The target is the HD-GYP hydrolase domain containing protein from Caldisalinibacter kiritimatiensis.

Target sequence: MYIDHVQSGSVLGRTVYISQKGIWLHRGITLNKGLIEGLKKHGIEYIEINNEDYKDSISENIKIEIIKTIYDSFNYNIKRNLILNPYKENNGKQIKKYLNVFENLSEVILKNKQILSNLMEIKLFDLSTYIHSWNVCILCIMLGVSLGLDNRELMNLAVGALLHDIGKLFIPEDVLFKKDKCICQVKNPPEFN

Starting minibinder sequence: SLQQEVVIVLFKLMGARTKEEKKEVLKEAQRIKEEAEKNPNKTTKDKKLIRVLDNMILMIKIQ

Predicted structure:
Amino acid sequence: MYIDHVQSGSVLGRTVYISQKGIWLHRGITLNKGLIEGLKKHGIEYIEINNEDYKDSISENIKIEIIKTIYDSFNYNIKRNLILNPYKENNGKQIKKYLNVFENLSEVILKNKQILSNLMEIKLFDLSTYIHSWNVCILCIMLGVSLGLDNRELMNLAVGALLHDIGKLFIPEDVLFKKDKCICQVKNPPEFN
Amino acid sequence: SLQQEVVIVLFKLMGARTKEEKKEVLKEAQRIKEEAEKNPNKTTKDKKLIRVLDNMILMIKIQ
């Protein structure tokens, strides 16, 4: 299908490789306006649209990418730091806590096609920005755990941080002030759509 | 407070786009960590917040 005829909400039927960026846009992702424009900017004129019902199979490549990104971030940024931290006394217990938080994050992301499409939009824009967004998300999770945020608060913070480059960041003042009466002047981002 | 400083510097990192901006965030994170480590009466929360700064510093240096 000519990309000028592709409507938002269409499902990518064949994986697209953006060779100059080394970027894969996996089949099964729902195309939004940002993804369609990103594909056009990379010179993609034709894409395959999947007309089949895919609700029974979230693309395994999408799941693998998200789980691998989370696992790599956990191993290189959190697990290593926890092991080497001179203040740490219960490494095994803290590792299990973070594994549970990251498992919940992967579930939240993989259940929400808008989050997936927005993540792929950031990735398509710039791989460096995509990696930076994940790094900030991990740091926000570490901060949230340190502040005693519950799972719902942690997921909102993590997803908001992950999507901040597209104006999706939202951090409630009440959540940030829960333990210390800290005043944080964070503007609400545009409504997530 | 240490919590406020860590929150602020993390938001600065979130918005940092250029190498120079990330370098300034790195300097600020290092200063906050050094000052926090001087406290002989660090709480458990203080120690966790220092760990967040350590990860932030490492992540910036790798990039």

All structures and binding outcomes here come from computed models of the complex, not from measurement.

Step 1 applies Gln3→Glu/Val7→Phe/Arg51→Lys/Asn55→Ile to the starting binder, the first parent. On helix 1, Gln3 rests on target Leu147 and Asp180, and Val7 grazes Leu143. On helix 3, Arg51 meets target Asn85, and Asn55 meets Asn81 and Met142. These replacements are predicted to make the binder far less potent at binding than the parent. No reliable pose emerges, and the loss cannot be assigned to any one of them.

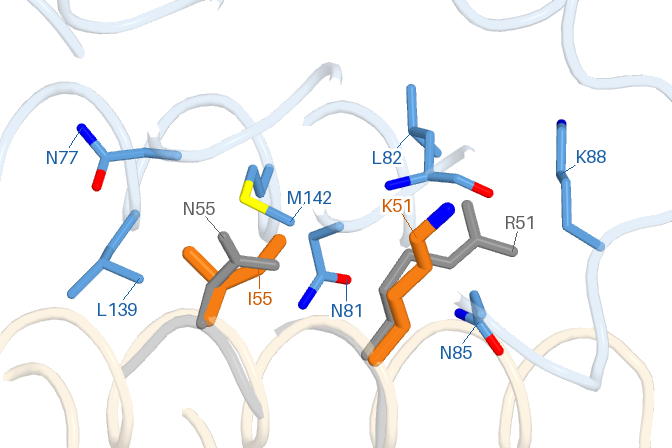
Asn55→Ile and Arg51→Lys laid onto the parent's pose, with old side chains gray, new ones orange and target residues, including Asn81, Asn85 and Met142, blue. These views use one predicted model apiece and draw its polar contacts as dashes; the discussion ignores those that don't recur across predictions.

Step 2 is Gln4→Gly/Lys22→Leu/Asn55→Val/Met59→Ala. Binder Gln4 has no stable partner, Lys22 on helix 2 brushes target His132, and Asn55 lies against target Asn81 and Met142. Met59 reaches target Asn77, Asn135, Ile138 and Leu139. With these replacements, predicted affinity falls. The variant cannot be placed with confidence. Trimming methionine to alanine may give up useful packing, though that effect is not isolated.

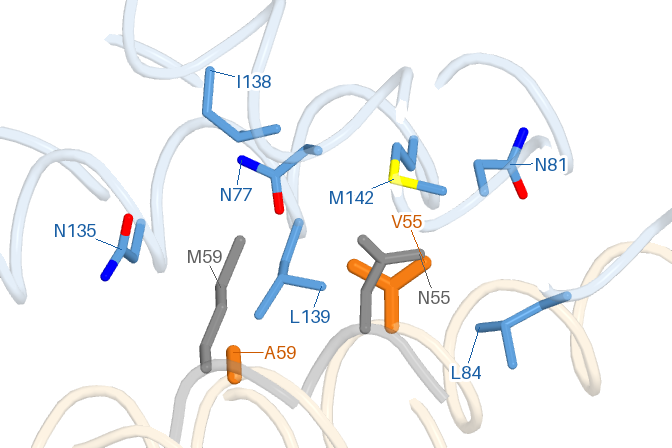
Asn55→Val and Met59→Ala, with target Asn81, Asn135, Leu139 and Met142.

Step 3 is Val7→Leu alone, where the valine lightly touches target Leu143. The replacement severely impairs modelled binding. There is no trustworthy pose to explain why, but since both residues are hydrophobic, size or branching may matter here.

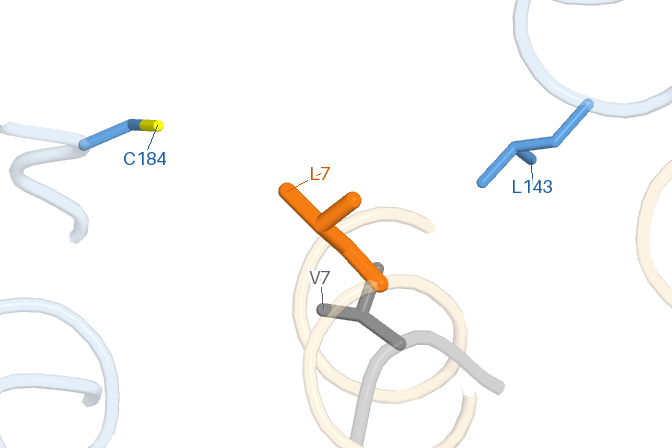
Val7→Leu, with target Leu143 and Cys184.

Step 4 is Met14→Asn/Val52→Met. On helix 1, Met14 nestles among target Val136, Ala161, His164 and Leu169, and its backbone hydrogen-bonds to His164. Val52 on helix 3 contacts target Met142. Following these replacements, the complex shows impaired predicted binding. Its geometry is uncertain. A short, polar asparagine probably suits the largely nonpolar patch poorly, though added bulk at position 52 could contribute.

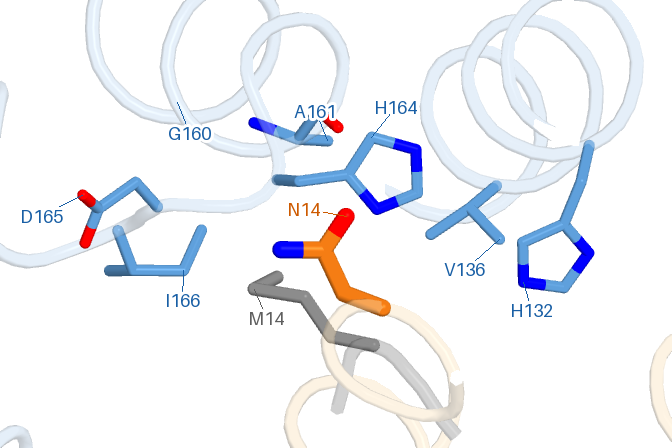
Met14→Asn, with target Val136, Ala161 and His164.

Step 5 is Gln3→Thr, replacing the glutamine that lies on target Leu147 and Asp180. The variant is predicted to be a far better binder than the parent. Thr3 keeps target Leu147 and exchanges Asp180 for Leu176. Binder Gln4 now reaches target Phe177, while Met14 loses its backbone hydrogen bond to target His164. The compact, methyl-bearing threonine may let this end of helix 1 settle against hydrophobic neighbours. This variant becomes the parent.

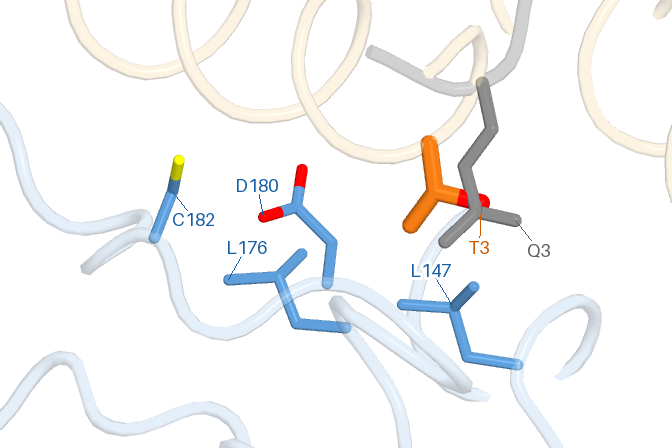
Gln3→Thr, with target Leu147, Leu176 and Asp180.

Step 6 is Leu49→Tyr on helix 3, where the leucine skims target Leu143 and Leu147. The computed verdict is a greatly impaired binder. No dependable pose results. A large ring with a polar tip may fit badly beside these leucines.

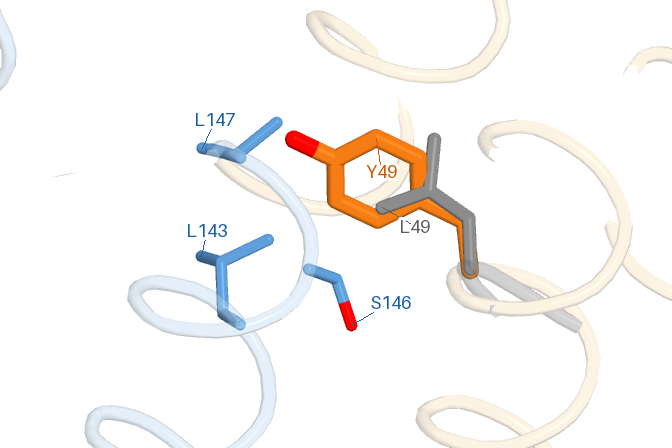
Leu49→Tyr laid onto the parent's pose, with target Leu143, Ser146 and Leu147.

Step 7 is Phe11→Leu/Gly15→Arg, both on helix 1. Phe11 contacts target Leu169 in this parent, and Gly15 has no consistent partner. The pair is expected to leave the binder about as potent at binding as the parent. Leu11 meets target Ile171, and Arg15 forms a salt bridge with target Glu173. Binder Arg17 pairs with target Asp165, and Met14 regains its backbone bond to target His164. However, binder Thr3, Val7 and Leu13 lose their packing against target Leu176, Ile171 and Val136, respectively. Gains and losses may cancel, and the parent stays.

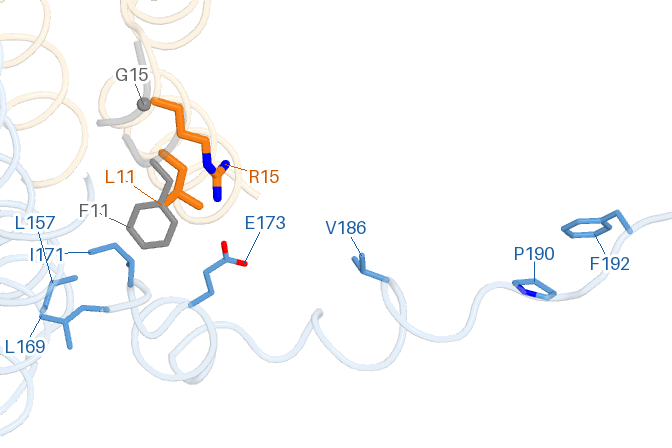
Phe11→Leu and Gly15→Arg, with target Leu169, Ile171 and Glu173.

Step 8 is Arg51→Lys/Met56→Ile on helix 3. Arg51 leans on target Asn85, and Met56 on target Leu139. With both replacements in the binder, predicted affinity falls steeply. The pose shifts, with Ile56 still on target Leu139 and Lys51 only grazing target Leu84. Losing arginine's reach and methionine's flexibility may change how the helix seats.

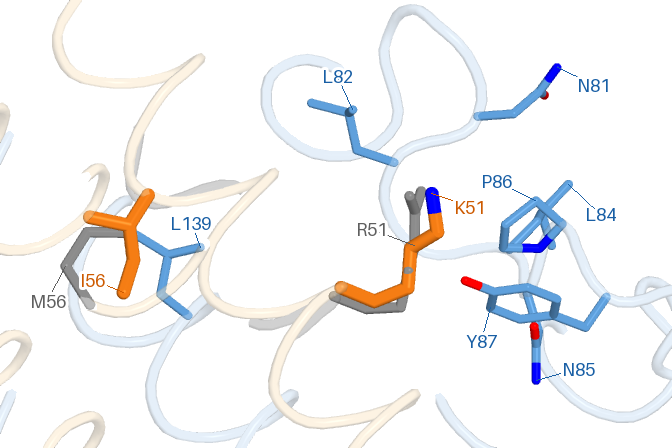
Arg51→Lys and Met56→Ile, with target Leu84, Asn85 and Leu139.

Step 9 is Met14→Tyr/Glu37→Trp/Ile50→Tyr/Leu58→Val. Met14 sits among target Val136, Ala161, His164 and Leu169. Binder Glu37 on helix 2 and Ile50 on helix 3 make no lasting contact, and Leu58 brushes target Arg80. The set badly impairs computed binding. No clear pose is found. A rigid ring may not fit where Met14 does, but the other replacements could share the blame.

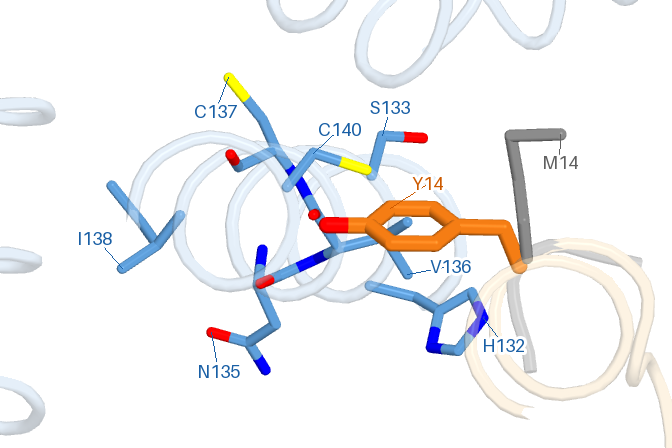
Met14→Tyr laid onto the parent's pose, with target His132, Val136 and Cys140.

Step 10 is Ala16→Leu, in the loop after helix 1, where the alanine just reaches target His132. Following the replacement, the complex shows much weaker predicted binding. Its arrangement is unresolved, so contacts offer no explanation. The turn may need a small residue.

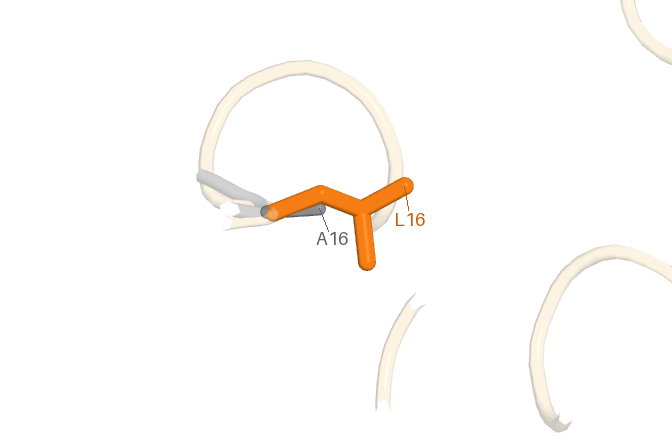
Ala16→Leu, with no target residue near enough to draw.

Step 11 is Met14→Arg/Arg51→Tyr. Met14 occupies the target's Val136, Ala161, His164 and Leu169 patch, and Arg51 touches target Asn85. The variant is modelled as a far worse binder than the parent. It has no credible pose. Putting a charge in that patch is plausibly costly, although the tyrosine's effect cannot be separated out.

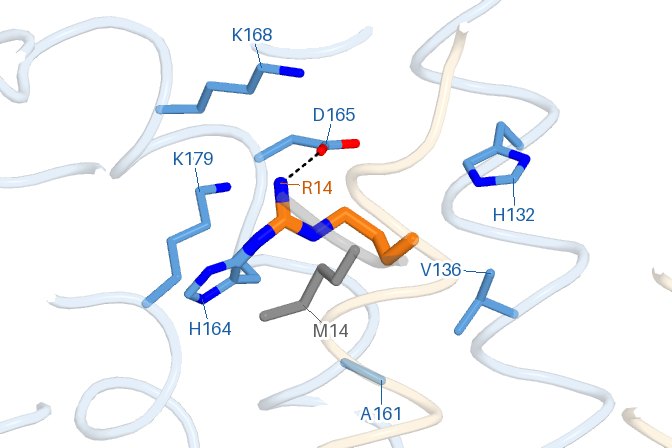
Met14→Arg, with target Val136, His164, Asp165 and Lys168.

Step 12 is Gly15→Ala/Lys45→His/Asn55→Leu/Ile62→Leu. Binder Gly15 has no regular contact. On helix 3, Lys45 hydrogen-bonds to the backbone of target Val175, Asn55 hydrogen-bonds to target Asn81 and lies against it and Met142, and Ile62 skims target Tyr76 and Arg80. The predicted verdict is a strongly impaired binder. Ala15 stays unengaged, His45 meets target Leu147, Leu55 covers target Asn77, Asn81, Leu139 and Met142, and Leu62 grazes target Tyr76. Binder Thr3 loses target Leu147. That loss and the missing hydrogen bonds may outweigh the broader packing at position 55.

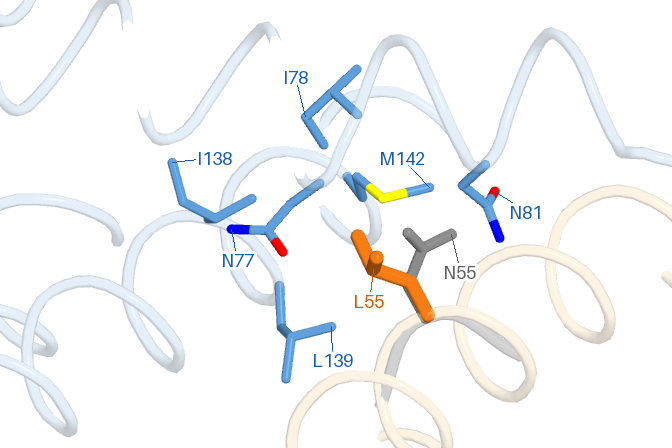
Asn55→Leu, with target Asn77, Asn81, Leu139 and Met142.

Step 13 is Phe11→Ala/Arg51→Lys, replacing residues that rest on target Leu169 and Asn85, respectively. The pair is predicted to render the binder less potent at binding than the parent. Ala11 holds no steady contact, while Lys51 lies against target Asn81 and Asn85. Either the missing ring or the changed basic side chain could be responsible.

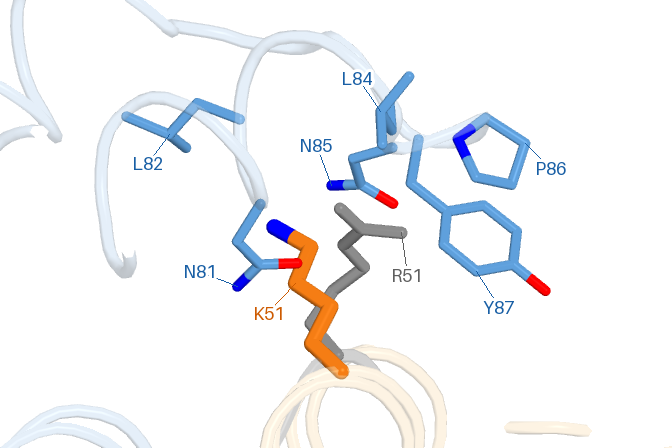
Arg51→Lys, with target Asn81, Asn85 and Tyr87.

Step 14 is Arg51→Lys alone, again replacing the contact with target Asn85. With lysine in place, computed affinity falls. Lys51 now lies on target Tyr87. Since the charge is unchanged, arginine's length or flat guanidinium group probably matters beside this target loop. This replacement could by itself account for the loss in step 13.

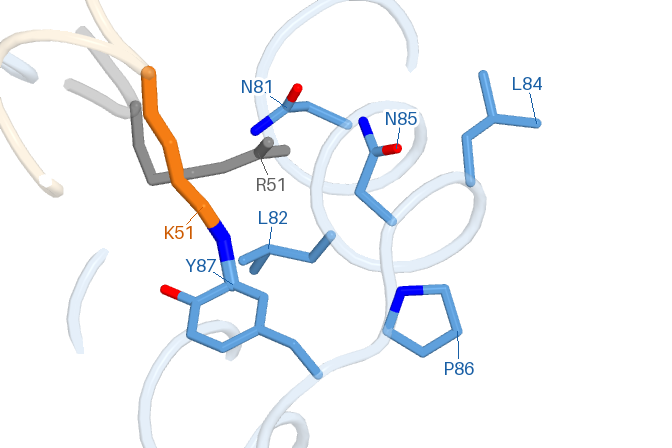
Arg51→Lys, with target Leu82, Asn85, Pro86 and Tyr87.

Step 15 is Asp54→Lys/Gln63→Glu. Asp54 on helix 3 lightly touches target Asn81, and the binder's C-terminal Gln63 hydrogen-bonds to target His132. Following these replacements, the complex shows improved predicted binding. Glu63 hydrogen-bonds to target His132 and Asn135 and rests against the histidine, as binder Lys22 now does. Lys54 has no persistent partner. The carboxylate, a strong hydrogen-bond acceptor, may anchor the terminus, but an indirect contribution from Lys54 is also possible. Both pass into the new parent.

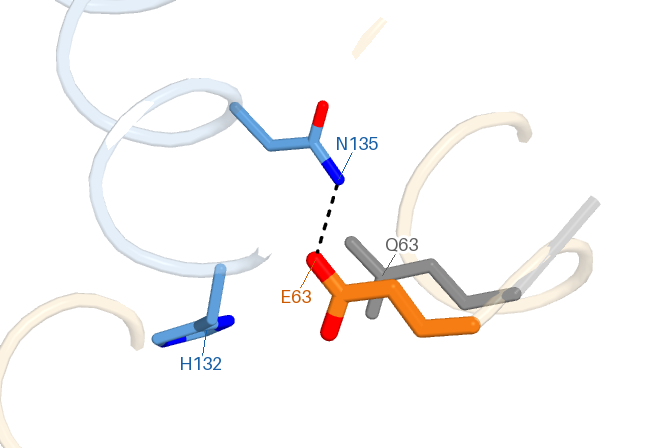
Gln63→Glu, with target His132 and Asn135.

Step 16 is Lys48→Ile/Glu63→Gln. Lys48 on helix 3 lies against target Ser146, and Glu63 engages target His132 and Asn135. With this pair in the binder, expected affinity drops sharply. The model offers no reliable placement. Glutamine may weaken the terminal hydrogen bonding, and isoleucine may suit the polar serine poorly, but their shares are unknown.

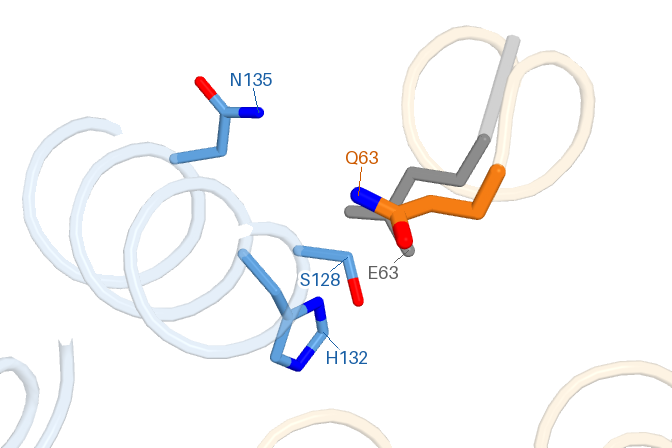
Glu63→Gln, with target Ser128, His132 and Asn135.

Step 17 is Val7→Ile/Phe11→Tyr/Asn55→Val/Met59→Leu. In this parent, Val7 contacts target Leu176, Phe11 target Leu169, and Asn55 target Met142. Met59 spans target Asn77, Asn135, Ile138 and Leu139. The variant is predicted to be a better binder than the parent. In a shifted pose, Val55 sits on target Asn81, Leu139 and Met142, and Leu59 on target Asn135 and Leu139. Ile7 only brushes target Leu143, and Tyr11 has no stable contact.

Elsewhere, binder Met14 recovers its backbone bond to target His164, Arg17 forms a salt bridge with target Asp165, and Arg51 reaches target Leu82. Binder Gln4 and Met14 release target Phe177 and Leu169, respectively. Compact hydrophobic side chains may seat helix 3 better, although no single replacement can take the credit. All four are kept.

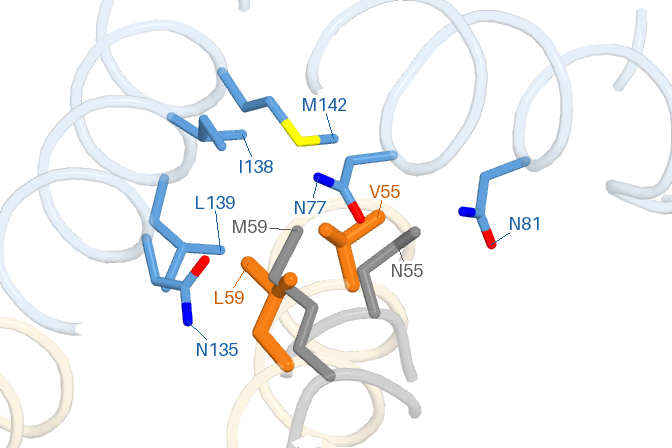
Asn55→Val and Met59→Leu, with target Asn81, Asn135, Leu139 and Met142.

The best design overall is the step 17 variant, which carries Gln3→Thr/Val7→Ile/Phe11→Tyr/Asp54→Lys/Asn55→Val/Met59→Leu/Gln63→Glu. It is predicted to bind far better than the starting design, with a confidently modelled interface.

Final sequence: SLTQEVIIVLYKLMGARTKEEKKEVLKEAQRIKEEAEKNPNKTTKDKKLIRVLKVMILLIKIE

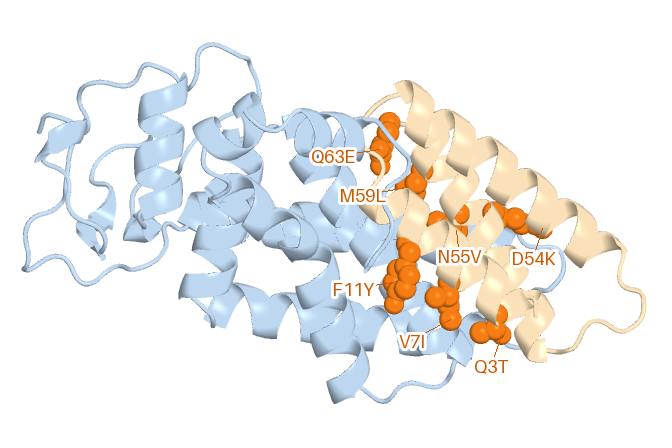
The whole final complex, with the target pale blue, the binder pale orange and side chains that differ from the start as orange spheres.

The predictions favor a hydrophobic face built from binder helices 1 and 3. Leu10 covers target Leu139, Cys140 and Leu143, and the flexible Met14 meets target Val136 and His164. Binder Val52, Val55, Met56 and Leu59 gather around target Leu139 and Met142. At position 3, a compact threonine beside target Leu147 is the only replacement that improves predicted binding on its own.

Around this face, the models favor specific polar partners. Binder Glu63 hydrogen-bonds to target His132 and Asn135, and the backbones of Leu13 and Met14 bond to target His132 and His164. Binder Arg17 pairs with target Asp165, despite the like charge of target Lys168 nearby. Position 51 prefers arginine, which bonds to the backbone of target Tyr87. Binder Lys42 and Lys47 rest against that tyrosine, and Lys48 against target Ser146.

The predictions disfavor leucine at binder positions 7 and 16, tyrosine at 49 and lysine at 51, each tested alone, so neither a light contact nor a conservative replacement guarantees tolerance. Asparagine, tyrosine and arginine at 14 and alanine at 59 also look risky, though they appear only in combinations. Such evidence needs caution, since Asn55→Val occurs both in a losing variant and in the best design.